# Fitting a minibinder to an RNA 2',3'-cyclic phosphodiesterase

How do you cover exposed aromatic rings while also satisfying the charged and polar groups beside them? That is the problem posed by this site on an RNA 2',3'-cyclic phosphodiesterase from Oxalobacteraceae, where tryptophan, phenylalanine and proline share a surface with lysine, arginine, histidine and threonine. Burying a ring is usually favourable, but a polar group that loses its water needs a new partner.

Target sequence: MHDDTGPQKLFFALWPEPAERDALAPWQTLVRGRPVVTANLHLTLAFLGWQPAAAVAPLMAILDGLRVPPLELAFDMVGYFSGQRIAWAGMRAPPPALLALQEQLIAALAQAGFSADSHGPFRPHVTLTRHAPAPEVQIATPVHWRHAQVALMRSGTPDGVYRVLRARRS

Starting binder, 65 residues: QDDPPDELRALVRRAKLELGTIRTYREFRAYRRRMLREAKDKGAEAERQIMALLKEQEDEPEFYQ

The two are predicted to dock like this:
Amino acid sequence: MHDDTGPQKLFFALWPEPAERDALAPWQTLVRGRPVVTANLHLTLAFLGWQPAAAVAPLMAILDGLRVPPLELAFDMVGYFSGQRIAWAGMRAPPPALLALQEQLIAALAQAGFSADSHGPFRPHVTLTRHAPAPEVQIATPVHWRHAQVALMRSGTPDGVYRVLRARRS
Amino acid sequence: QDDPPDELRALVRRAKLELGTIRTYREFRAYRRRMLREAKDKGAEAERQIMALLKEQEDEPEFYQ
């Protein structure tokens, strides 16, 4: 039983359908490291971190007000953040619609007084493994996500599985 | 010895909210150092829970640059 009155760790993400998640999951065996929970595979749009429980309602309202275009993501590369030591699935050419959606979300969050700081340009990715060495992997067959929802997510749960608080279809 | 459940819950709740305000890895490292010191003063269970929380936060690389 989650305590709905205490702080909640929140983020916005593209949340794939189960079949789309399952299509990407084999990539977790192509790279070394500690695999993330497969059920949690997602593309983060904005991290909010720990927030007061009262923040959930205004965040849901922001989600409800977004213009969400049809999105097709073609994951065609494995990337690496050396500072964080994570290996990730990525796109050589992220769709402009995805970049615009993320920009719209960040602006809406800032206007409402939420900080979802990016300390650099948005680099869309799906984390595959943590504590990873630099991968040396070539992707022959891209994996497509065409039906992912834009969702407000809760993490920091005792079982480590993310929960969808609210979702929007494109 | 045994921390009262209310004091431990309050410490963890405060740590979560304070972590929610941290923007950089440098700020996180400074916070980690201070909070671990406070948790040690409150006892072994407090230290254990705070260490777990800080470890979880450190594993969120998109939040720190």

All structures and outcomes here are computed predictions, so experiments might tell a different story. Each mutant carries one mutation in the binder and is compared with the baseline, meaning the best design so far.

## 1. E56W

Binder E56, in helix 3, only grazes target K9, W50 and G156. With E56W, the binder is predicted to grip the target far worse, and no reliable bound arrangement emerges. A bulky indole may not fit here, and the mutation also removes a negative charge near target K9.

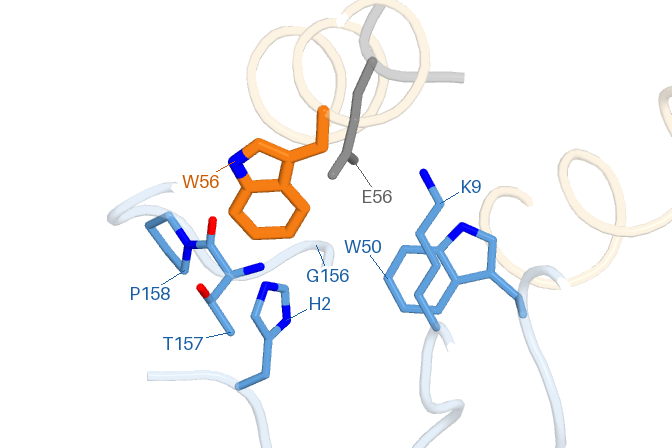
E56W near target K9, W50 and G156, with the old side chain in gray, the new one in orange and target residues in blue. In every panel, a dashed line is a polar contact in that particular model; the text follows the consensus of the predictions, so the two can differ.

## 2. E56F

The same glutamate, lightly touching target K9, W50 and G156, now becomes a smaller aromatic. With E56F installed, the design is expected to be a much inferior binder. Its placement on the target is again uncertain. Both rings fail, which suggests that this spot suits a flexible acid despite the nearby tryptophan. E56 stays.

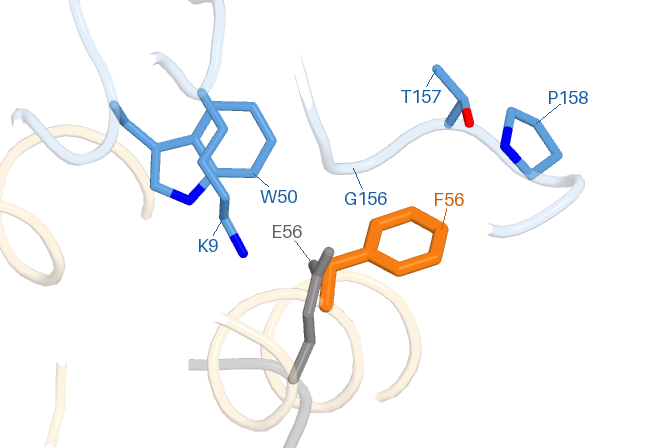
E56F beside target K9, W50 and G156.

## 3. G20I

Binder G20, in helix 1, makes glancing contact with target L48 and W50. Under G20I, the modelled interaction is strongly disfavoured, and the binder has no well-defined position. Glycine probably lets the helix approach the target closely, leaving no room for a branched side chain. The starting design remains the baseline.

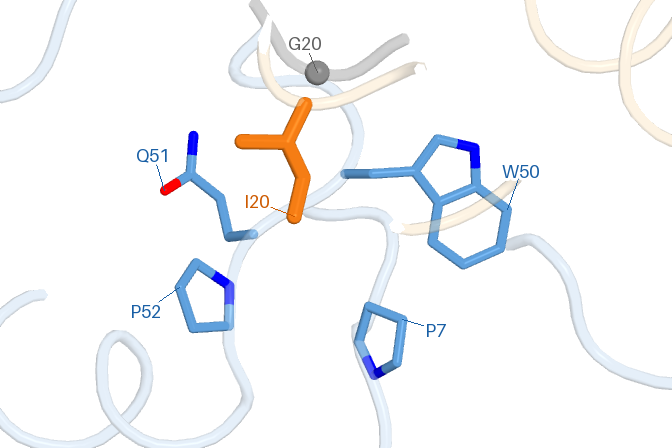
G20I with target P7, W50, Q51 and P52.

## 4. E60D

Consider E60D, in the binder's C-terminal loop, where the glutamate lies against target K9 and F47 and forms a salt bridge with that lysine. Relative to the baseline, predicted affinity is raised. D60 keeps the salt bridge, though the packing drops away in this model. A shorter acid may give up less flexibility in making the same ion pair. E60D is carried forward.

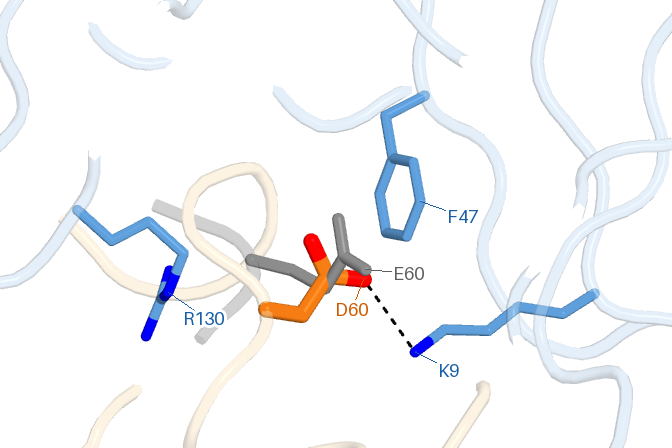
E60D among target K9, F47 and R130.

## 5. F63A

In the current baseline, binder loop residue F63 only brushes target F47 and D117. With F63A, predicted affinity rises. The alanine rests against target F47, and elsewhere binder L19 gains contact with target W50. Removing a large, poorly engaged ring plausibly lets the binder settle more snugly. F63A joins E60D in the baseline.

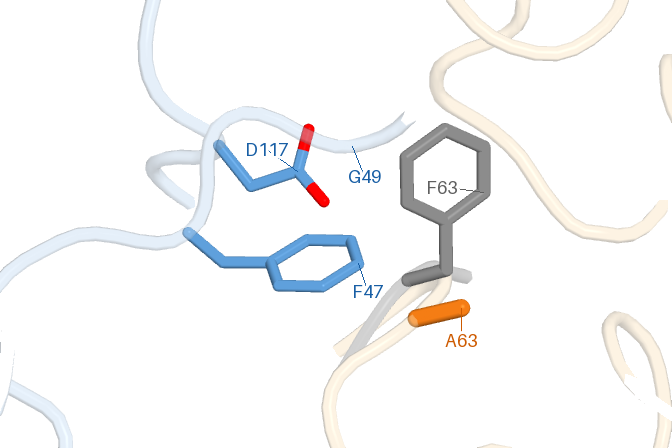
F63A alongside target F47, G49 and D117.

## 6. R23K

Binder R23, in the loop after helix 1, forms a salt bridge with target D117. With R23K, the modelled grip is about the same. Lysine keeps the bridge and hydrogen-bonds to the backbone of target S115, while binder R13 gains a hydrogen bond to the backbone of target T5. Either cation seems adequate, and the baseline keeps R23.

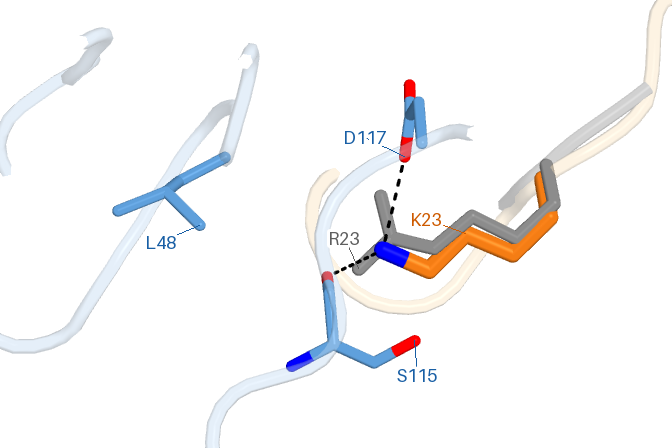
R23K near target L48, S115 and D117.

## 7. D60S

In the baseline's C-terminal loop, D60 pairs with target K9 and lies against target F47. With D60S installed, the design is predicted to be a far inferior binder. Serine scarcely reaches the lysine, and a new backbone hydrogen bond from binder Y64 to target Q84 does not compensate. Charge, then, probably matters here more than shortness alone. D60 stays.

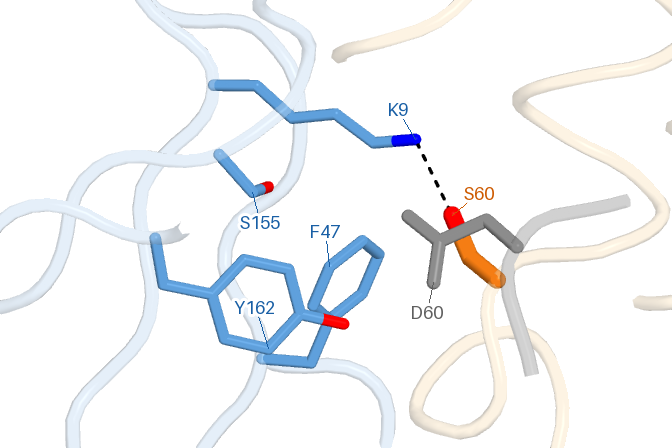
D60S with target K9, F47, S155 and Y162.

## 8. D59E

Binder D59, in helix 3, engages target R130 through packing, a salt bridge and a backbone hydrogen bond. Under D59E, the computed interaction is essentially unaffected. The backbone bond survives, while the longer side chain pairs with target R34 instead. This looks like an even trade between two arginines, and D59 is retained.

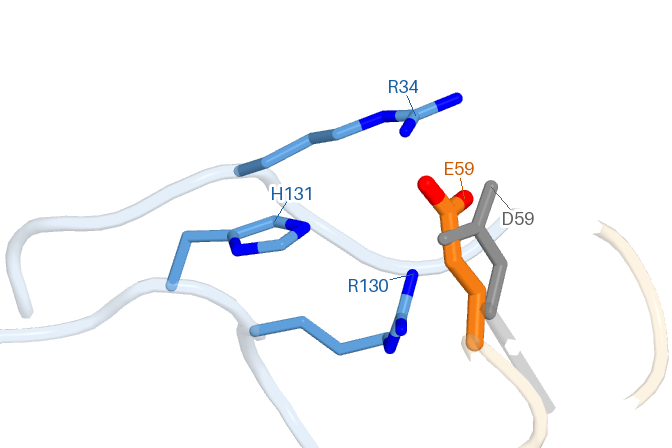
D59E beside target R34, R130 and H131.

## 9. G20M

Consider G20M, at the helix 1 glycine that just skims target W50. Relative to the baseline, predicted affinity is sharply lowered, and the complex cannot be modelled with confidence. Flexible, unbranched methionine fails as isoleucine does, so the likely trouble is bulk itself. Glycine stays.

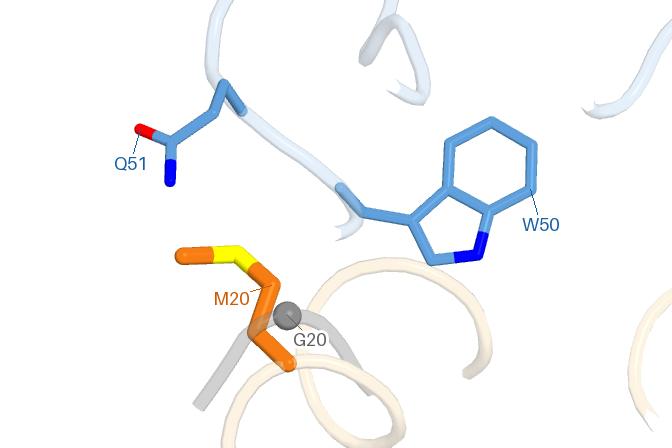
G20M next to target W50 and Q51.

## 10. K16L

Binder K16, in helix 1, lies against target P7 and W50. With K16L, predicted affinity falls steeply, and no trustworthy docking remains to inspect. Leucine might seem a natural partner for two rings, but lysine offers a slender hydrocarbon stem with a polar tip. Branching or the loss of that tip could be responsible. The mutation is dropped.

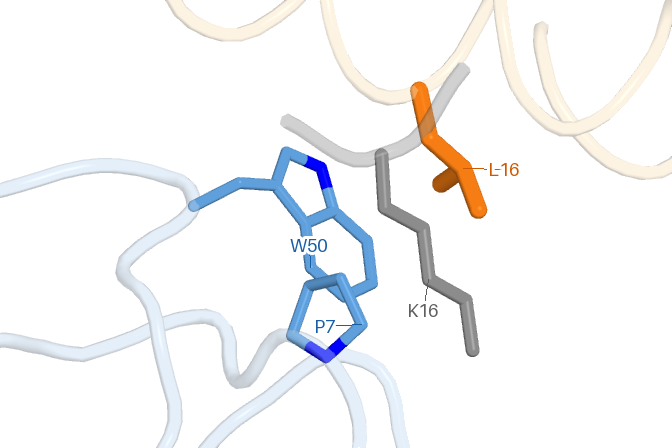
K16L with target P7 and W50.

## 11. E62Y

Binder loop residue E62 hydrogen-bonds to target T44 and nestles against both it and target F47. With E62Y, the binder is expected to grip far worse. Tyrosine makes the same kinds of contact with the same partners, so those do not explain the loss. The missing charge or the extra bulk may be to blame. The baseline is unchanged.

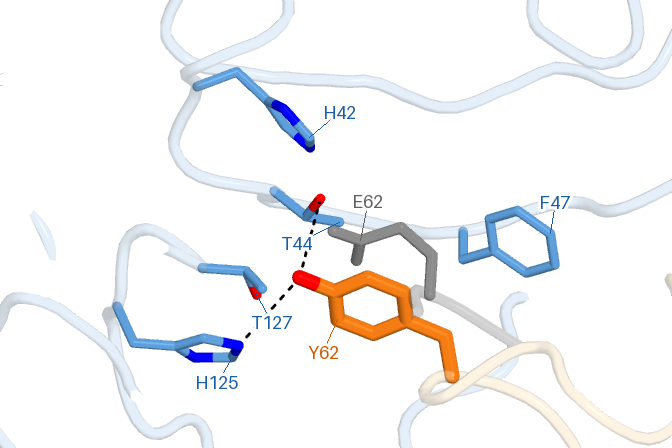
E62Y among target H42, T44, F47, H125 and T127.

## 12. L17S

Binder L17, in helix 1, sits against target P7 and P52. With L17S installed, the design is modelled as a much poorer binder. Serine keeps only a faint contact with target P7, although binder Q57 gains a hydrogen bond to target W50. The proline rings probably need a larger nonpolar partner, and L17 is kept.

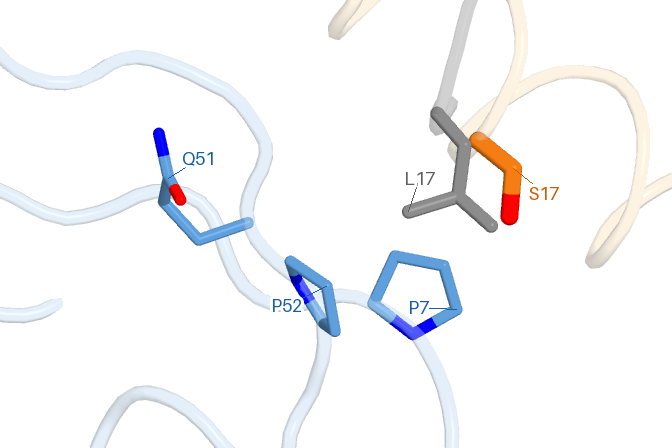
L17S near target P7, Q51 and P52.

## 13. L19A

Binder L19, also in helix 1, leans on target W50. Under L19A, the predicted interaction is heavily disfavoured. Alanine hardly reaches the indole, and a new salt bridge between binder D59 and target R34 does not make up the difference. Lost hydrophobic cover on the tryptophan is the likely cause. L19 stays.

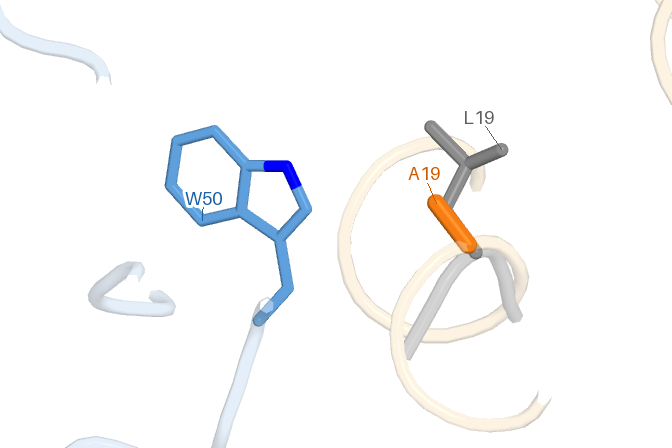
L19A beside target W50.

## 14. R13H

Consider R13H, where the binder's helix 1 arginine rests on target P7. Relative to the baseline, predicted affinity is neither clearly raised nor lowered. Histidine maintains the proline contact, suggesting that arginine's full length and permanent charge are dispensable. Without a gain, the baseline keeps R13.

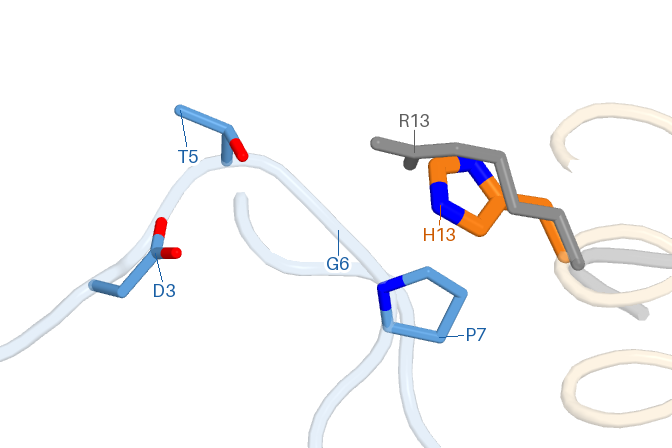
R13H with target D3, T5, G6 and P7.

## 15. K16Q

Binder K16, the helix 1 lysine against target P7 and W50, now becomes glutamine. With K16Q, predicted affinity stays about where it was, so K16 is retained. Glutamine touches both rings. Elsewhere, binder R13 gains a hydrogen bond to target T5 and contact with target G6, and binder Q57 hydrogen-bonds to target W50. Meanwhile, binder L19 loses its packing with that tryptophan, and binder R23 loses its salt bridge to target D117.

These shifts may offset one another. Read alongside K16L, the result suggests that a slender stem with a polar end matters more than positive charge.

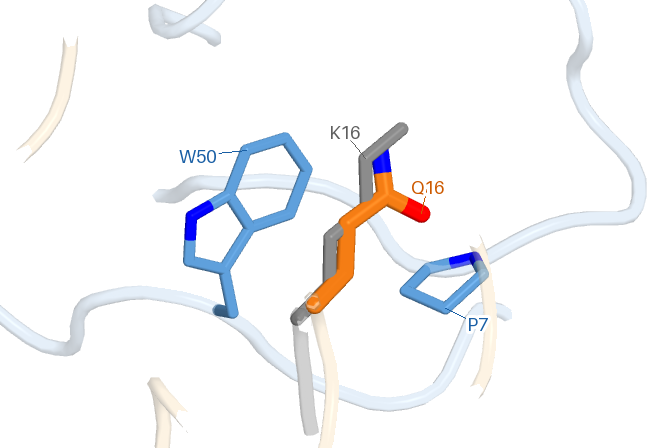
K16Q alongside target P7 and W50.

## 16. R13L

Binder R13, in contact with target P7 from helix 1, now becomes leucine. With R13L, the binder is predicted to grip the target worse. Leucine still meets the proline, so the contacts leave the drop unexplained. Since histidine is tolerated, this position may prefer a side chain that can also hydrogen-bond to water or nearby polar groups. R13 stays.

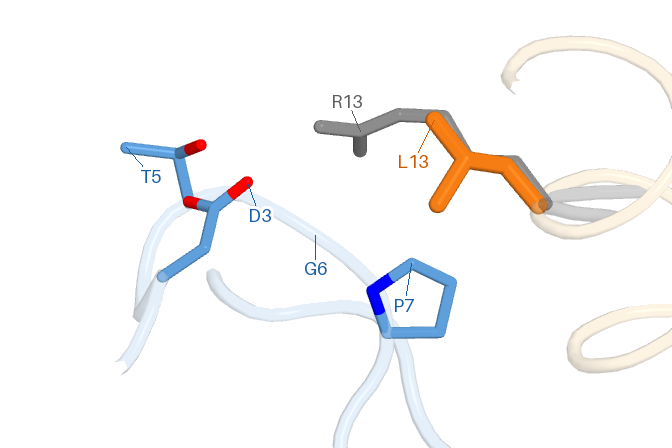
R13L near target D3, T5, G6 and P7.

## 17. E62D

Binder loop residue E62 touches target T44 and F47 and hydrogen-bonds to the threonine. With E62D installed, the design is expected to be a superior binder. Aspartate preserves those contacts and adds a hydrogen bond to target H42, so the shorter acid probably positions its carboxylate better. Binder Y64 also gains a backbone hydrogen bond to target Q84, while binder K55 comes close to target R34, a potentially repulsive pairing. E62D enters the baseline.

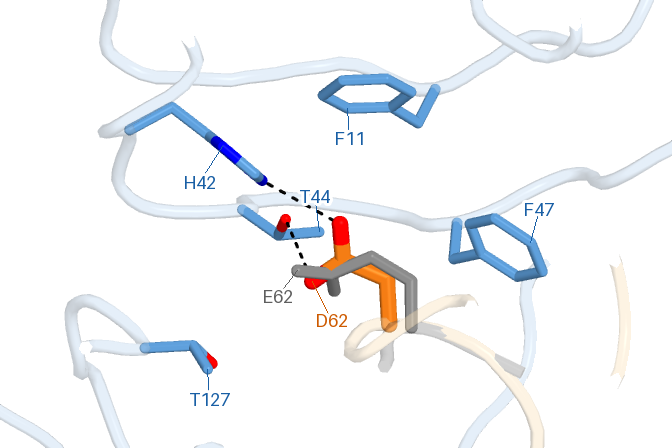
E62D among target F11, H42, T44, F47 and T127.

## 18. I22H

Binder I22, in the loop after helix 1, has no consistent contact with the target. Under I22H, the computed interaction is strongly disfavoured, and the binder finds no dependable placement. Interface contacts cannot account for this. Isoleucine may support the binder's own fold or the shape of this loop. The mutation is not kept.

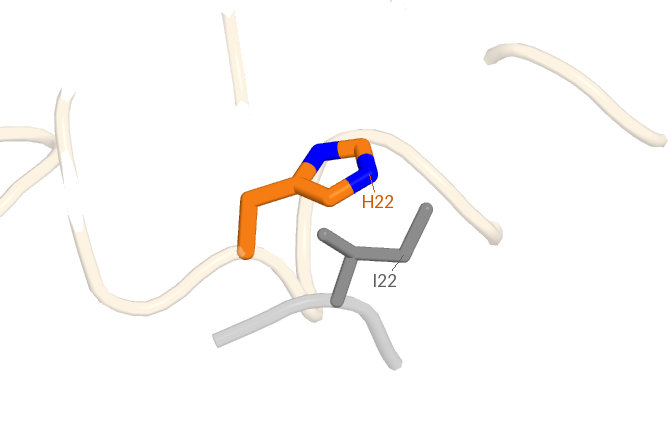
I22H, with no target residue near enough to be drawn.

## The resulting design

The best design overall combines E60D, F63A and E62D, all in the C-terminal loop, and is predicted to bind far better than the start, with a confidently modelled interface.

Final sequence: QDDPPDELRALVRRAKLELGTIRTYREFRAYRRRMLREAKDKGAEAERQIMALLKEQEDDPDAYQ

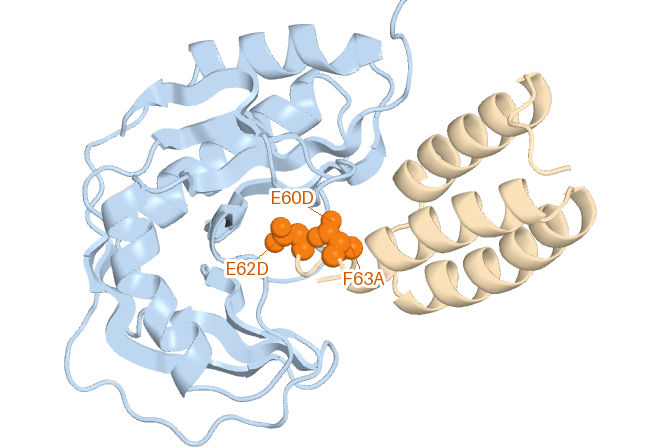
The whole final complex, with the target in pale blue, the binder in pale orange and the side chains changed by E60D, E62D and F63A as orange spheres.

## What this target wants from a binder

Against target P7, W50 and P52, the predictions favour a closely fitted helix. That means leucines at binder positions 17 and 19, glycine at 20, and a long, polar-tipped residue such as lysine or glutamine at 16. Binder position 13 accepts arginine or histidine, and either arginine or lysine at 23 can pair with target D117.

On the polar side of the site, the predictions favour short acids: binder D60 for target K9, and binder D62 for target H42 and T44. Alanine at binder position 63 suits target F47 better than phenylalanine does. Either acid serves at binder position 59, and binder E56, which forms a salt bridge with target K9 in the final model, is worth keeping.

In the binder, the predictions argue against aromatics at 56, tyrosine at 62, serine at 60, bulk at 20, leucine at 13 or 16, small residues at 17 or 19, and histidine at 22. As binder G20, I22 and E56 illustrate, a residue that makes little contact with the target is not necessarily free to change.